# A helical minibinder against a cupin type-2 domain-containing protein

The starting design was a 94-residue minibinder that laid two helices across the strands and neighbouring loops of its target, a cupin type-2 domain-containing protein.

Target sequence: MEVLRAAGVFAVRDGEPNQYREHVRSRDLSVGTYCIPVGGKDGQHPHGEDEVYLVARGRATLRCEEGEYPVGPGTVVFVQAGERHQFVDVSEDLSIVVVFAPPEGARD

Starting sequence: LSDEQRDALAMIMLPYLARGLREFRRKNGGKSKKDRKRLMKMLRKFLKAFDKAAEKLAKGDPDAFADFESDLQDAFDNFVYAIDNDVDPDDDNQ

The predicted pose of the binder on its target:
Amino acid sequence: MEVLRAAGVFAVRDGEPNQYREHVRSRDLSVGTYCIPVGGKDGQHPHGEDEVYLVARGRATLRCEEGEYPVGPGTVVFVQAGERHQFVDVSEDLSIVVVFAPPEGARD
Amino acid sequence: LSDEQRDALAMIMLPYLARGLREFRRKNGGKSKKDRKRLMKMLRKFLKAFDKAAEKLAKGDPDAFADFESDLQDAFDNFVYAIDNDVDPDDDNQ
């Protein structure tokens, strides 16, 4: 078992507008962090994988087909494979843990 | 709460999110509507546990992290039990 404490992983780094970093990959899933600074734009992300997001830091609005929902630290989002969603109106630098199942890119 | 404390809570929750998603997909590849409701129930309990842990950390409670992990484990165990025993996801909503 490896416990990754990624100091600075949840912080937005200077000079890089959006940052996705994979930290764990197993047969069944992958785990990464996704960081979006204030003023950054999240692209469309309809993935072939189910996703769970945990917002560790920051504040934004999650836009989906059903509406728009505020998100902040502790917010958990389940996105079923193929569902459209987008983080918009990032008002504080956003740092998100993302779990993909199956692993990110496995069903490209 | 400090950024370090928020990060620590996120890192404790992470394996439970991963285990939860794995269990959600185990029987039907994530296609079960009942299991989706069960998953959402567990995730709402995770959110409540996160908020409670944040309050305990603000008060200097030395048990905040251990209580958080225990709450996550309980919610995860109930989720797995509900899947394995076909517990109606609507029965326990109060």

Helix 1 supplied most of the interface. Its central residues, including Leu14, Leu17 and Leu21, covered a hydrophobic stretch of the target's strands. Salt bridges flanked this patch: binder Asp3 and Asp7 paired with target Arg57, and binder Arg22 and Arg25 with target Asp28 and Asp50, respectively. Helix 2 ran along the target from Pro73 to Gln80.

All structures and outcomes here were computed, and none was checked by experiment.

## Trial 1: Met40 to Ile and Leu43 to Ile

Mutating Met40 and Leu43 to Ile made the modelled interface deteriorate relative to the starting design. These helix 2 residues had rested on target Phe78 and Val76, respectively, and the variant could not be placed reliably. Isoleucine branches close to the backbone and may have fitted the helix less well, but the two effects were not separated.

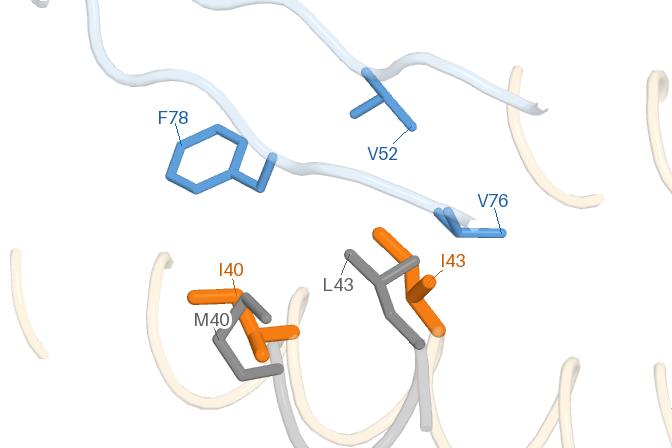
Met40 to Ile and Leu43 to Ile, with old side chains in gray, new ones in orange, and target Val52, Val76 and Phe78 in blue. The close-ups each come from a single predicted structure, whose polar contacts are dashed; the text goes by what most predictions agree on, which may be fewer bonds.

## Trial 2: Leu43 to Val

Leu43 to Val was predicted to diminish binding. Leucine had reached target Val76, while the valine's position was uncertain. Both substitutions tried here were beta-branched, suggesting that leucine's shape or greater helix propensity mattered.

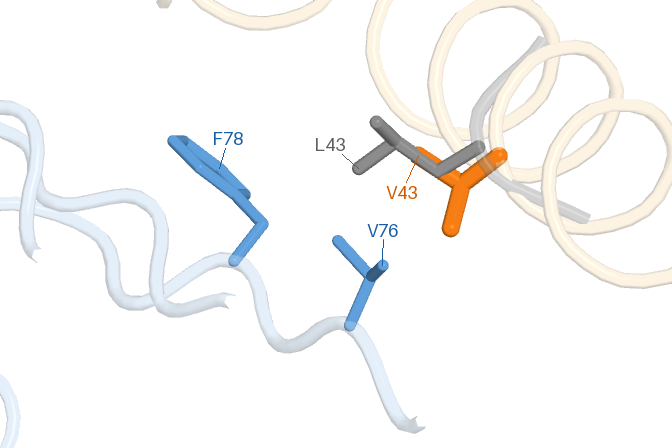
Leu43 to Val, beside target Val76 and Phe78.

## Trial 3: Asp3 to Ser

The predicted effect of Asp3 to Ser was negative. Near the beginning of helix 1, the aspartate had formed a salt bridge with target Arg57. No dependable structure emerged, but a neutral serine cannot replace that charge pairing, which may explain the decline.

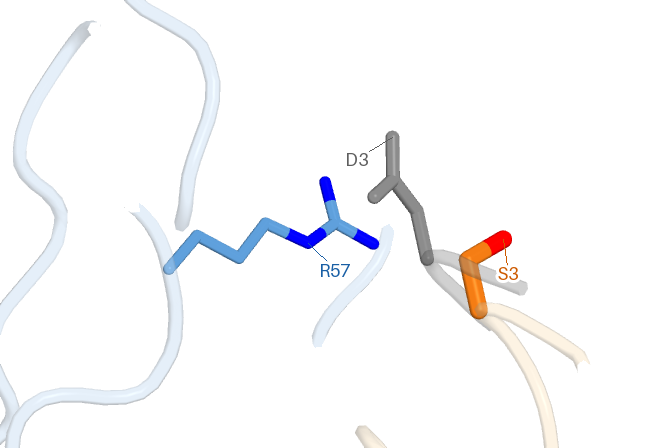
Asp3 to Ser, with target Arg57.

## Trial 4: Ala18 to Tyr

Changing Ala18 to Tyr was expected to hurt. The alanine's methyl group, on helix 1, had sat against target Leu29. A large aromatic ring may have crowded that spot, although the variant's placement was too uncertain to confirm a clash.

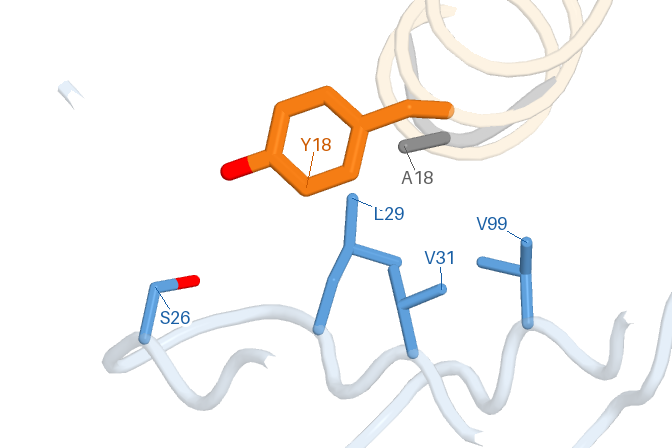
Ala18 to Tyr, among target Ser26, Leu29, Val31 and Val99.

## Trial 5: Arg6 to Ala and Leu17 to Lys

With Arg6 to Ala and Leu17 to Lys, the modelled interface deteriorated. On helix 1, Arg6 had touched target Pro73, and Leu17 had covered target Val52 and Leu54. The new contacts could not be established. Burying lysine's charge on a nonpolar surface was a plausible cost, though neither mutation was tested alone.

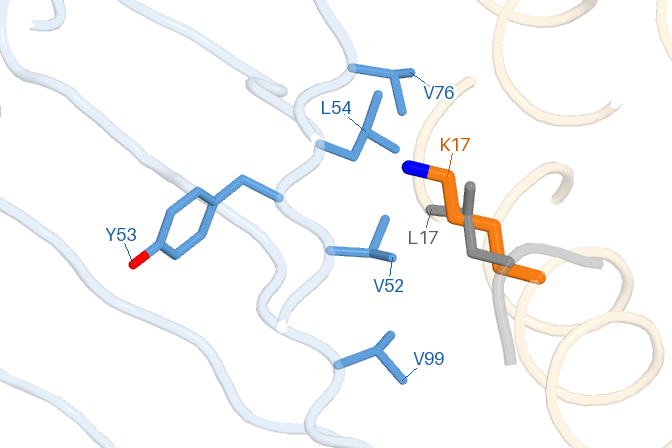
Leu17 to Lys, near target Val52, Leu54, Val76 and Val99.

## Trial 6: Leu21 to Phe

Leu21 to Phe had a negative predicted effect. This helix 1 leucine had nestled among target Asp50, Val52, Val99 and Ala101. Phenylalanine is also hydrophobic, so its bulk or rigid shape may have been the difficulty, but there was no trustworthy pose to inspect.

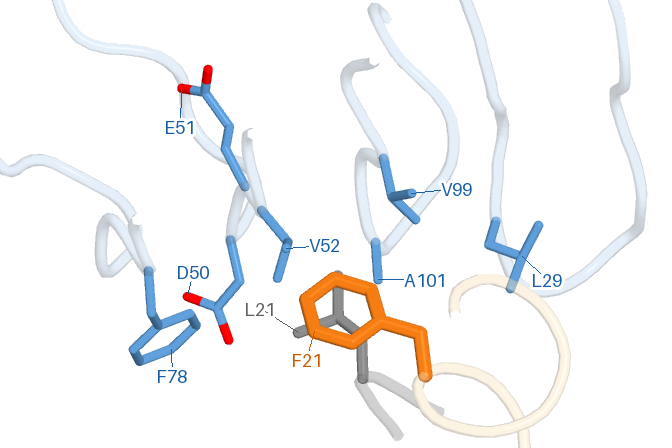
Leu21 to Phe, with target Asp50, Val52, Val99 and Ala101 among its neighbours.

## Trial 7: Arg6 to Val and Arg22 to Glu

Together, Arg6 to Val and Arg22 to Glu were predicted to diminish binding, so the starting design remained the running best. Binder Arg6 had met target Pro73, and binder Arg22 had paired with Asp28 in a target loop. Glutamate could have repelled that aspartate, but an unresolved binding geometry and the accompanying mutation left the cause open.

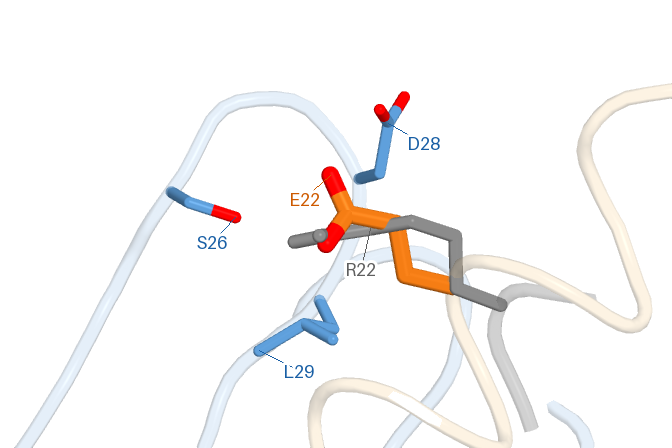
Arg22 to Glu, alongside target Ser26, Asp28 and Leu29.

## Trial 8: Phe50 to His

With Phe50 to His, the modelled interface improved greatly, and the variant became the running best. Both rings, projecting from helix 2, lay against target Pro73 and Gly74, so the contacts did not explain the gain. A smaller, more polar ring may have better suited the exposed backbone around a glycine.

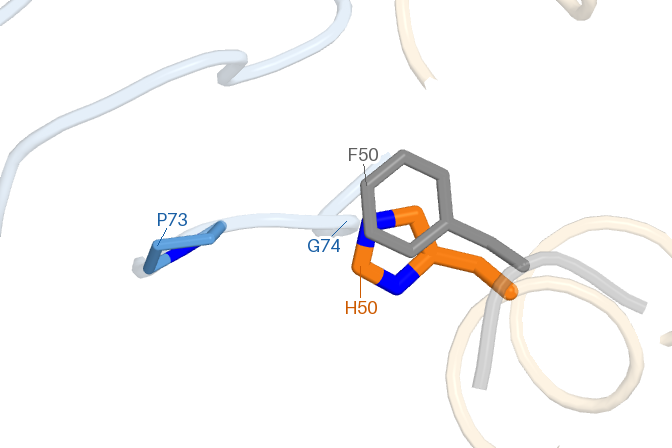
Phe50 to His, next to target Pro73 and Gly74.

## Trial 9: Leu21 to Val

Leu21 to Val was expected to hurt badly and was not kept. In the running best, leucine contacted target Val52, Val99 and Ala101. Valine retained the target's Val52 and Val99 but exchanged Ala101 for Leu29. Taken with the phenylalanine result, this suggested a site sensitive to side-chain size and shape.

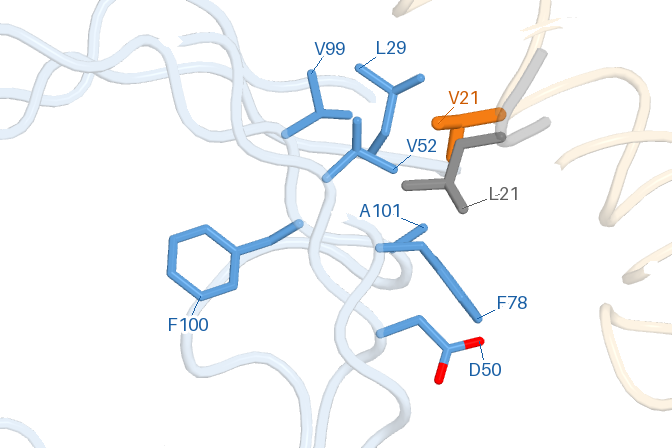
Leu21 to Val, among target Leu29, Val52, Val99 and Ala101.

## Trial 10: Leu14 to Ala and Arg36 to Lys

The pair Leu14 to Ala and Arg36 to Lys was predicted to boost binding, and both were carried forward. On helix 1, leucine had contacted target Val31 and Val97, whereas alanine only grazed target Leu4 and Val97. On helix 2, lysine preserved arginine's contact with target Phe78 and hydrogen bond to Gln80, but lost a salt bridge to Glu83.

Binder Ala18 also gained contact with target Leu29, so the smaller residue at position 14 may have let helix 1 settle differently. Neither mutation could be credited separately.

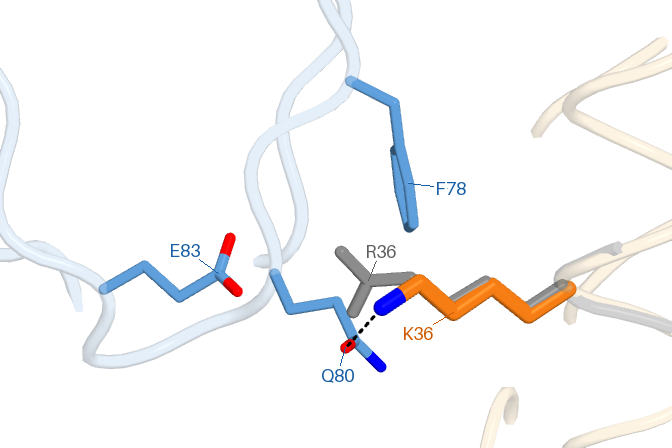
Arg36 to Lys, with target Phe78, Gln80 and Glu83.

## Trial 11: His50 to Asp

For His50 to Asp, the predicted effect was negative, and histidine stayed. Its ring had rested on target Gly74, which aspartate scarcely reached. New contacts from binder Arg22 to target Asp28, and from binder Leu47 to target Thr75 and Val76, did not compensate. Histidine may have offered a useful middle ground between bulky phenylalanine and short, charged aspartate.

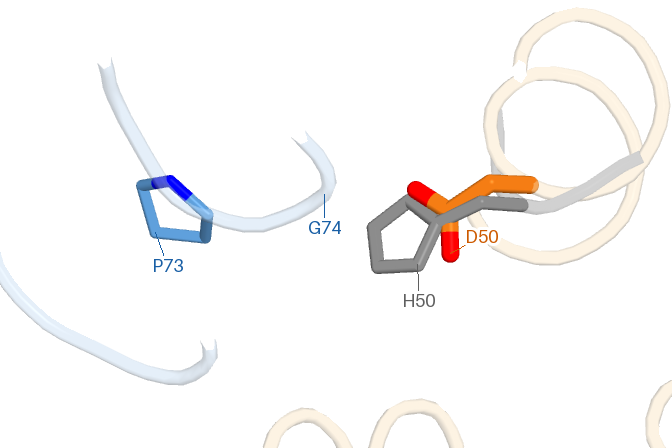
His50 to Asp, beside target Pro73 and Gly74.

## Trial 12: Arg6 to Glu

Arg6 to Glu left the modelled interface about as good as before and was not adopted. Arginine's contact with target Pro73 gave way to glancing contacts with target Ala56, Arg57 and Pro73. Tolerance of a charge reversal suggested that this position contributed little.

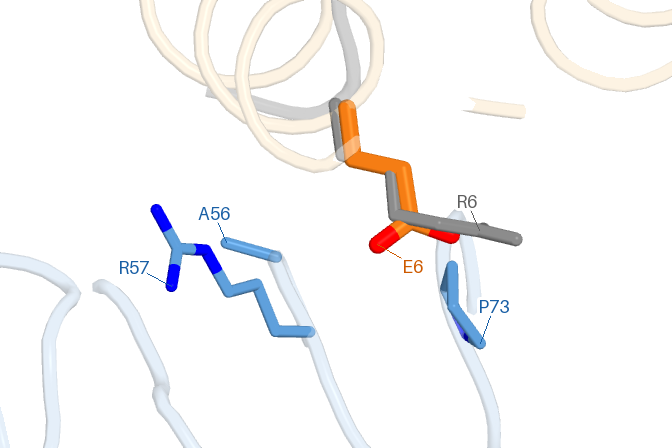
Arg6 to Glu, near target Ala56, Arg57 and Pro73.

## Trial 13: Leu17 to Arg

Leu17 to Arg was predicted to diminish binding sharply. Leucine had covered Val52 and Leu54 on a target strand, and the variant found no convincing arrangement. As with the earlier lysine, the likely problem was a charge placed against hydrophobic side chains that could not compensate for its loss of water.

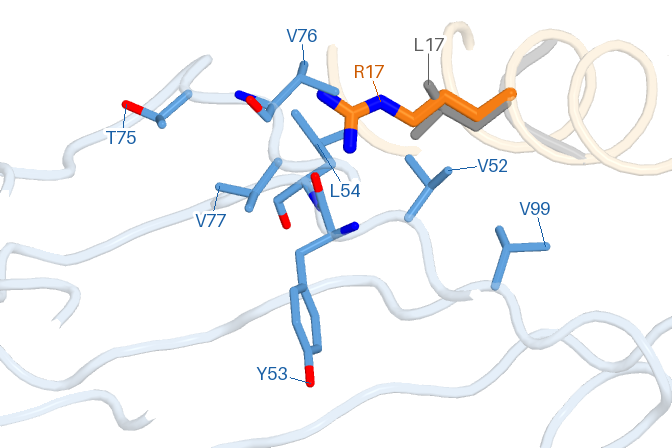
Leu17 to Arg, laid onto the earlier design's pose, with target Val52, Leu54, Val76 and Val99.

## Trial 14: Arg22 to His

The predicted effect of Arg22 to His was roughly neutral, and arginine was retained. Histidine still touched target Asp28 but gave up the salt bridge to it and the contact with target Leu29. That bridge therefore seemed dispensable, although a negative charge here might still have been unfavourable.

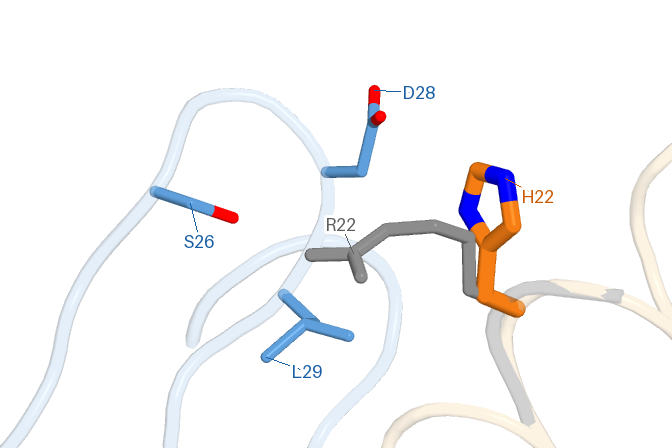
Arg22 to His, with target Ser26, Asp28 and Leu29.

## Trial 15: Asp3 to Trp and Leu17 to Phe

Combining Asp3 to Trp with Leu17 to Phe made the modelled interface deteriorate severely, and the new contacts could not be assigned. Tryptophan could not reproduce aspartate's salt bridge to target Arg57, and phenylalanine may have fitted target Val52 and Leu54 less well than leucine. Either or both could have been responsible.

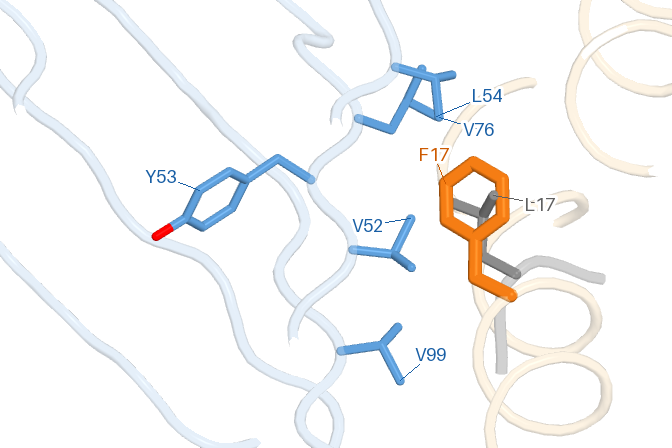
Leu17 to Phe, near target Val52, Leu54, Val76 and Val99.

## Trial 16: Leu47 to Ala

Leu47 to Ala was expected to help, and it joined the running best. On helix 2, leucine had only brushed target Gly74 and Thr75, and alanine made similarly faint contact with target Gly74 and Val76. Binder Met13 gained contact with target Val76, so trimming a poorly engaged side chain may have let its neighbours fit more closely.

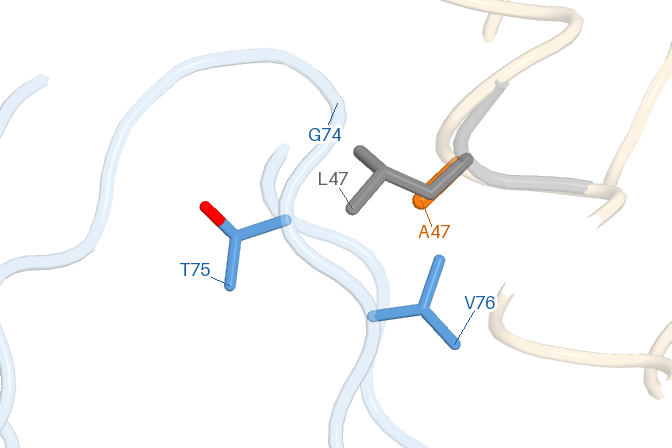
Leu47 to Ala, alongside target Gly74, Thr75 and Val76.

## Trial 17: Arg25 to Tyr

Mutating Arg25 to Tyr was predicted to diminish binding. Late in helix 1, arginine had formed a salt bridge with target Asp50, despite lying near the like charge of target Arg107. Tyrosine hydrogen-bonded to that aspartate and kept contact with target Ala101.

Elsewhere, binder Met13 lost target Val76, and binder Leu21 lost target Asp50. These losses and the missing charge pair apparently outweighed any relief from repulsion.

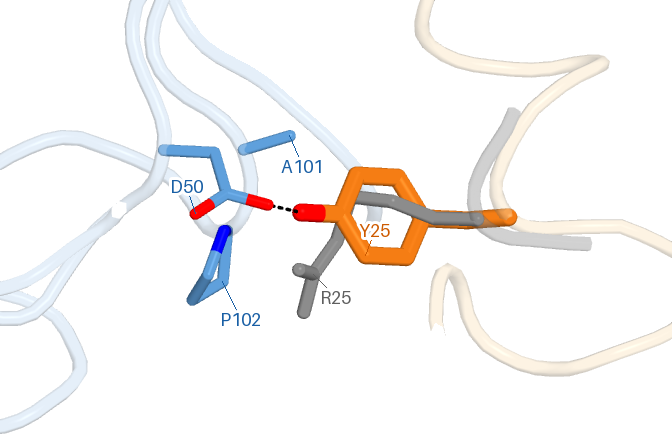
Arg25 to Tyr, beside target Asp50, Ala101 and Pro102.

## Trial 18: Ala10 to Leu and Arg25 to Leu

Ala10 to Leu with Arg25 to Leu had a strongly negative predicted effect. On helix 1, the alanine had fitted against target Phe10 and Ala56, while the arginine had paired with target Asp50. Crowding at the former site and loss of charge at the latter were both plausible, but the mutations were not separated and the variant's pose remained uncertain.

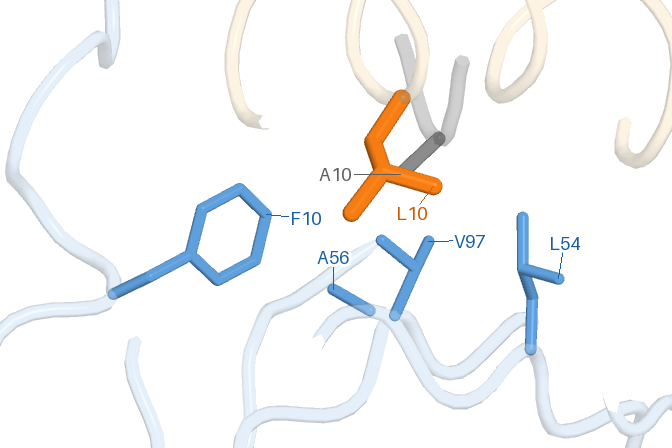
Ala10 to Leu, among target Phe10, Leu54, Ala56 and Val97.

## The design with Ala14, Lys36, Ala47 and His50

The overall best design came from trial 16 and carried Leu14 to Ala, Arg36 to Lys, Leu47 to Ala and Phe50 to His. Its interface was modelled with confidence and was predicted to be far better than that of the start.

Final sequence: LSDEQRDALAMIMAPYLARGLREFRRKNGGKSKKDKKRLMKMLRKFAKAHDKAAEKLAKGDPDAFADFESDLQDAFDNFVYAIDNDVDPDDDNQ

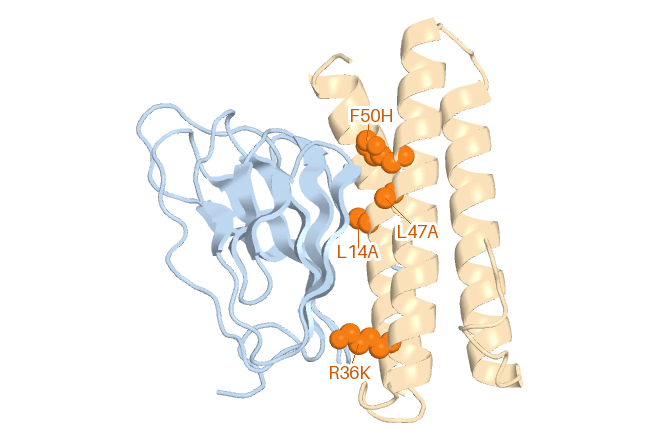
The final complex, with the target in pale blue, the binder in pale orange and the side chains that differ from the start as orange spheres.

## What the predictions favoured for this target

The predictions favoured a closely fitted hydrophobic centre. Binder Leu17 and Leu21 covered the target strand surface around Val52, Leu54 and Val99, while binder Leu43 met target Val76. Leucine outperformed every alternative tried at these positions. Binder Phe24, Leu39 and Met40 extended the patch around target Phe78, though none was tested individually.

At the edges, the favoured designs kept complementary charges, with binder Asp3 and the unvaried Asp7 facing target Arg57, and binder Arg25 facing target Asp50. Binder positions 6 and 22 appeared more tolerant. Histidine was preferred at binder position 50, beside target Gly74, and alanine at positions 18 and 47. Support for binder Ala10, Ala14 and Lys36 came only from paired mutations.

The predictions argued against a positive charge at binder position 17, a larger or smaller residue at 21, beta-branching at 43, extra bulk at 18, and removing the salt bridges at 3 and 25.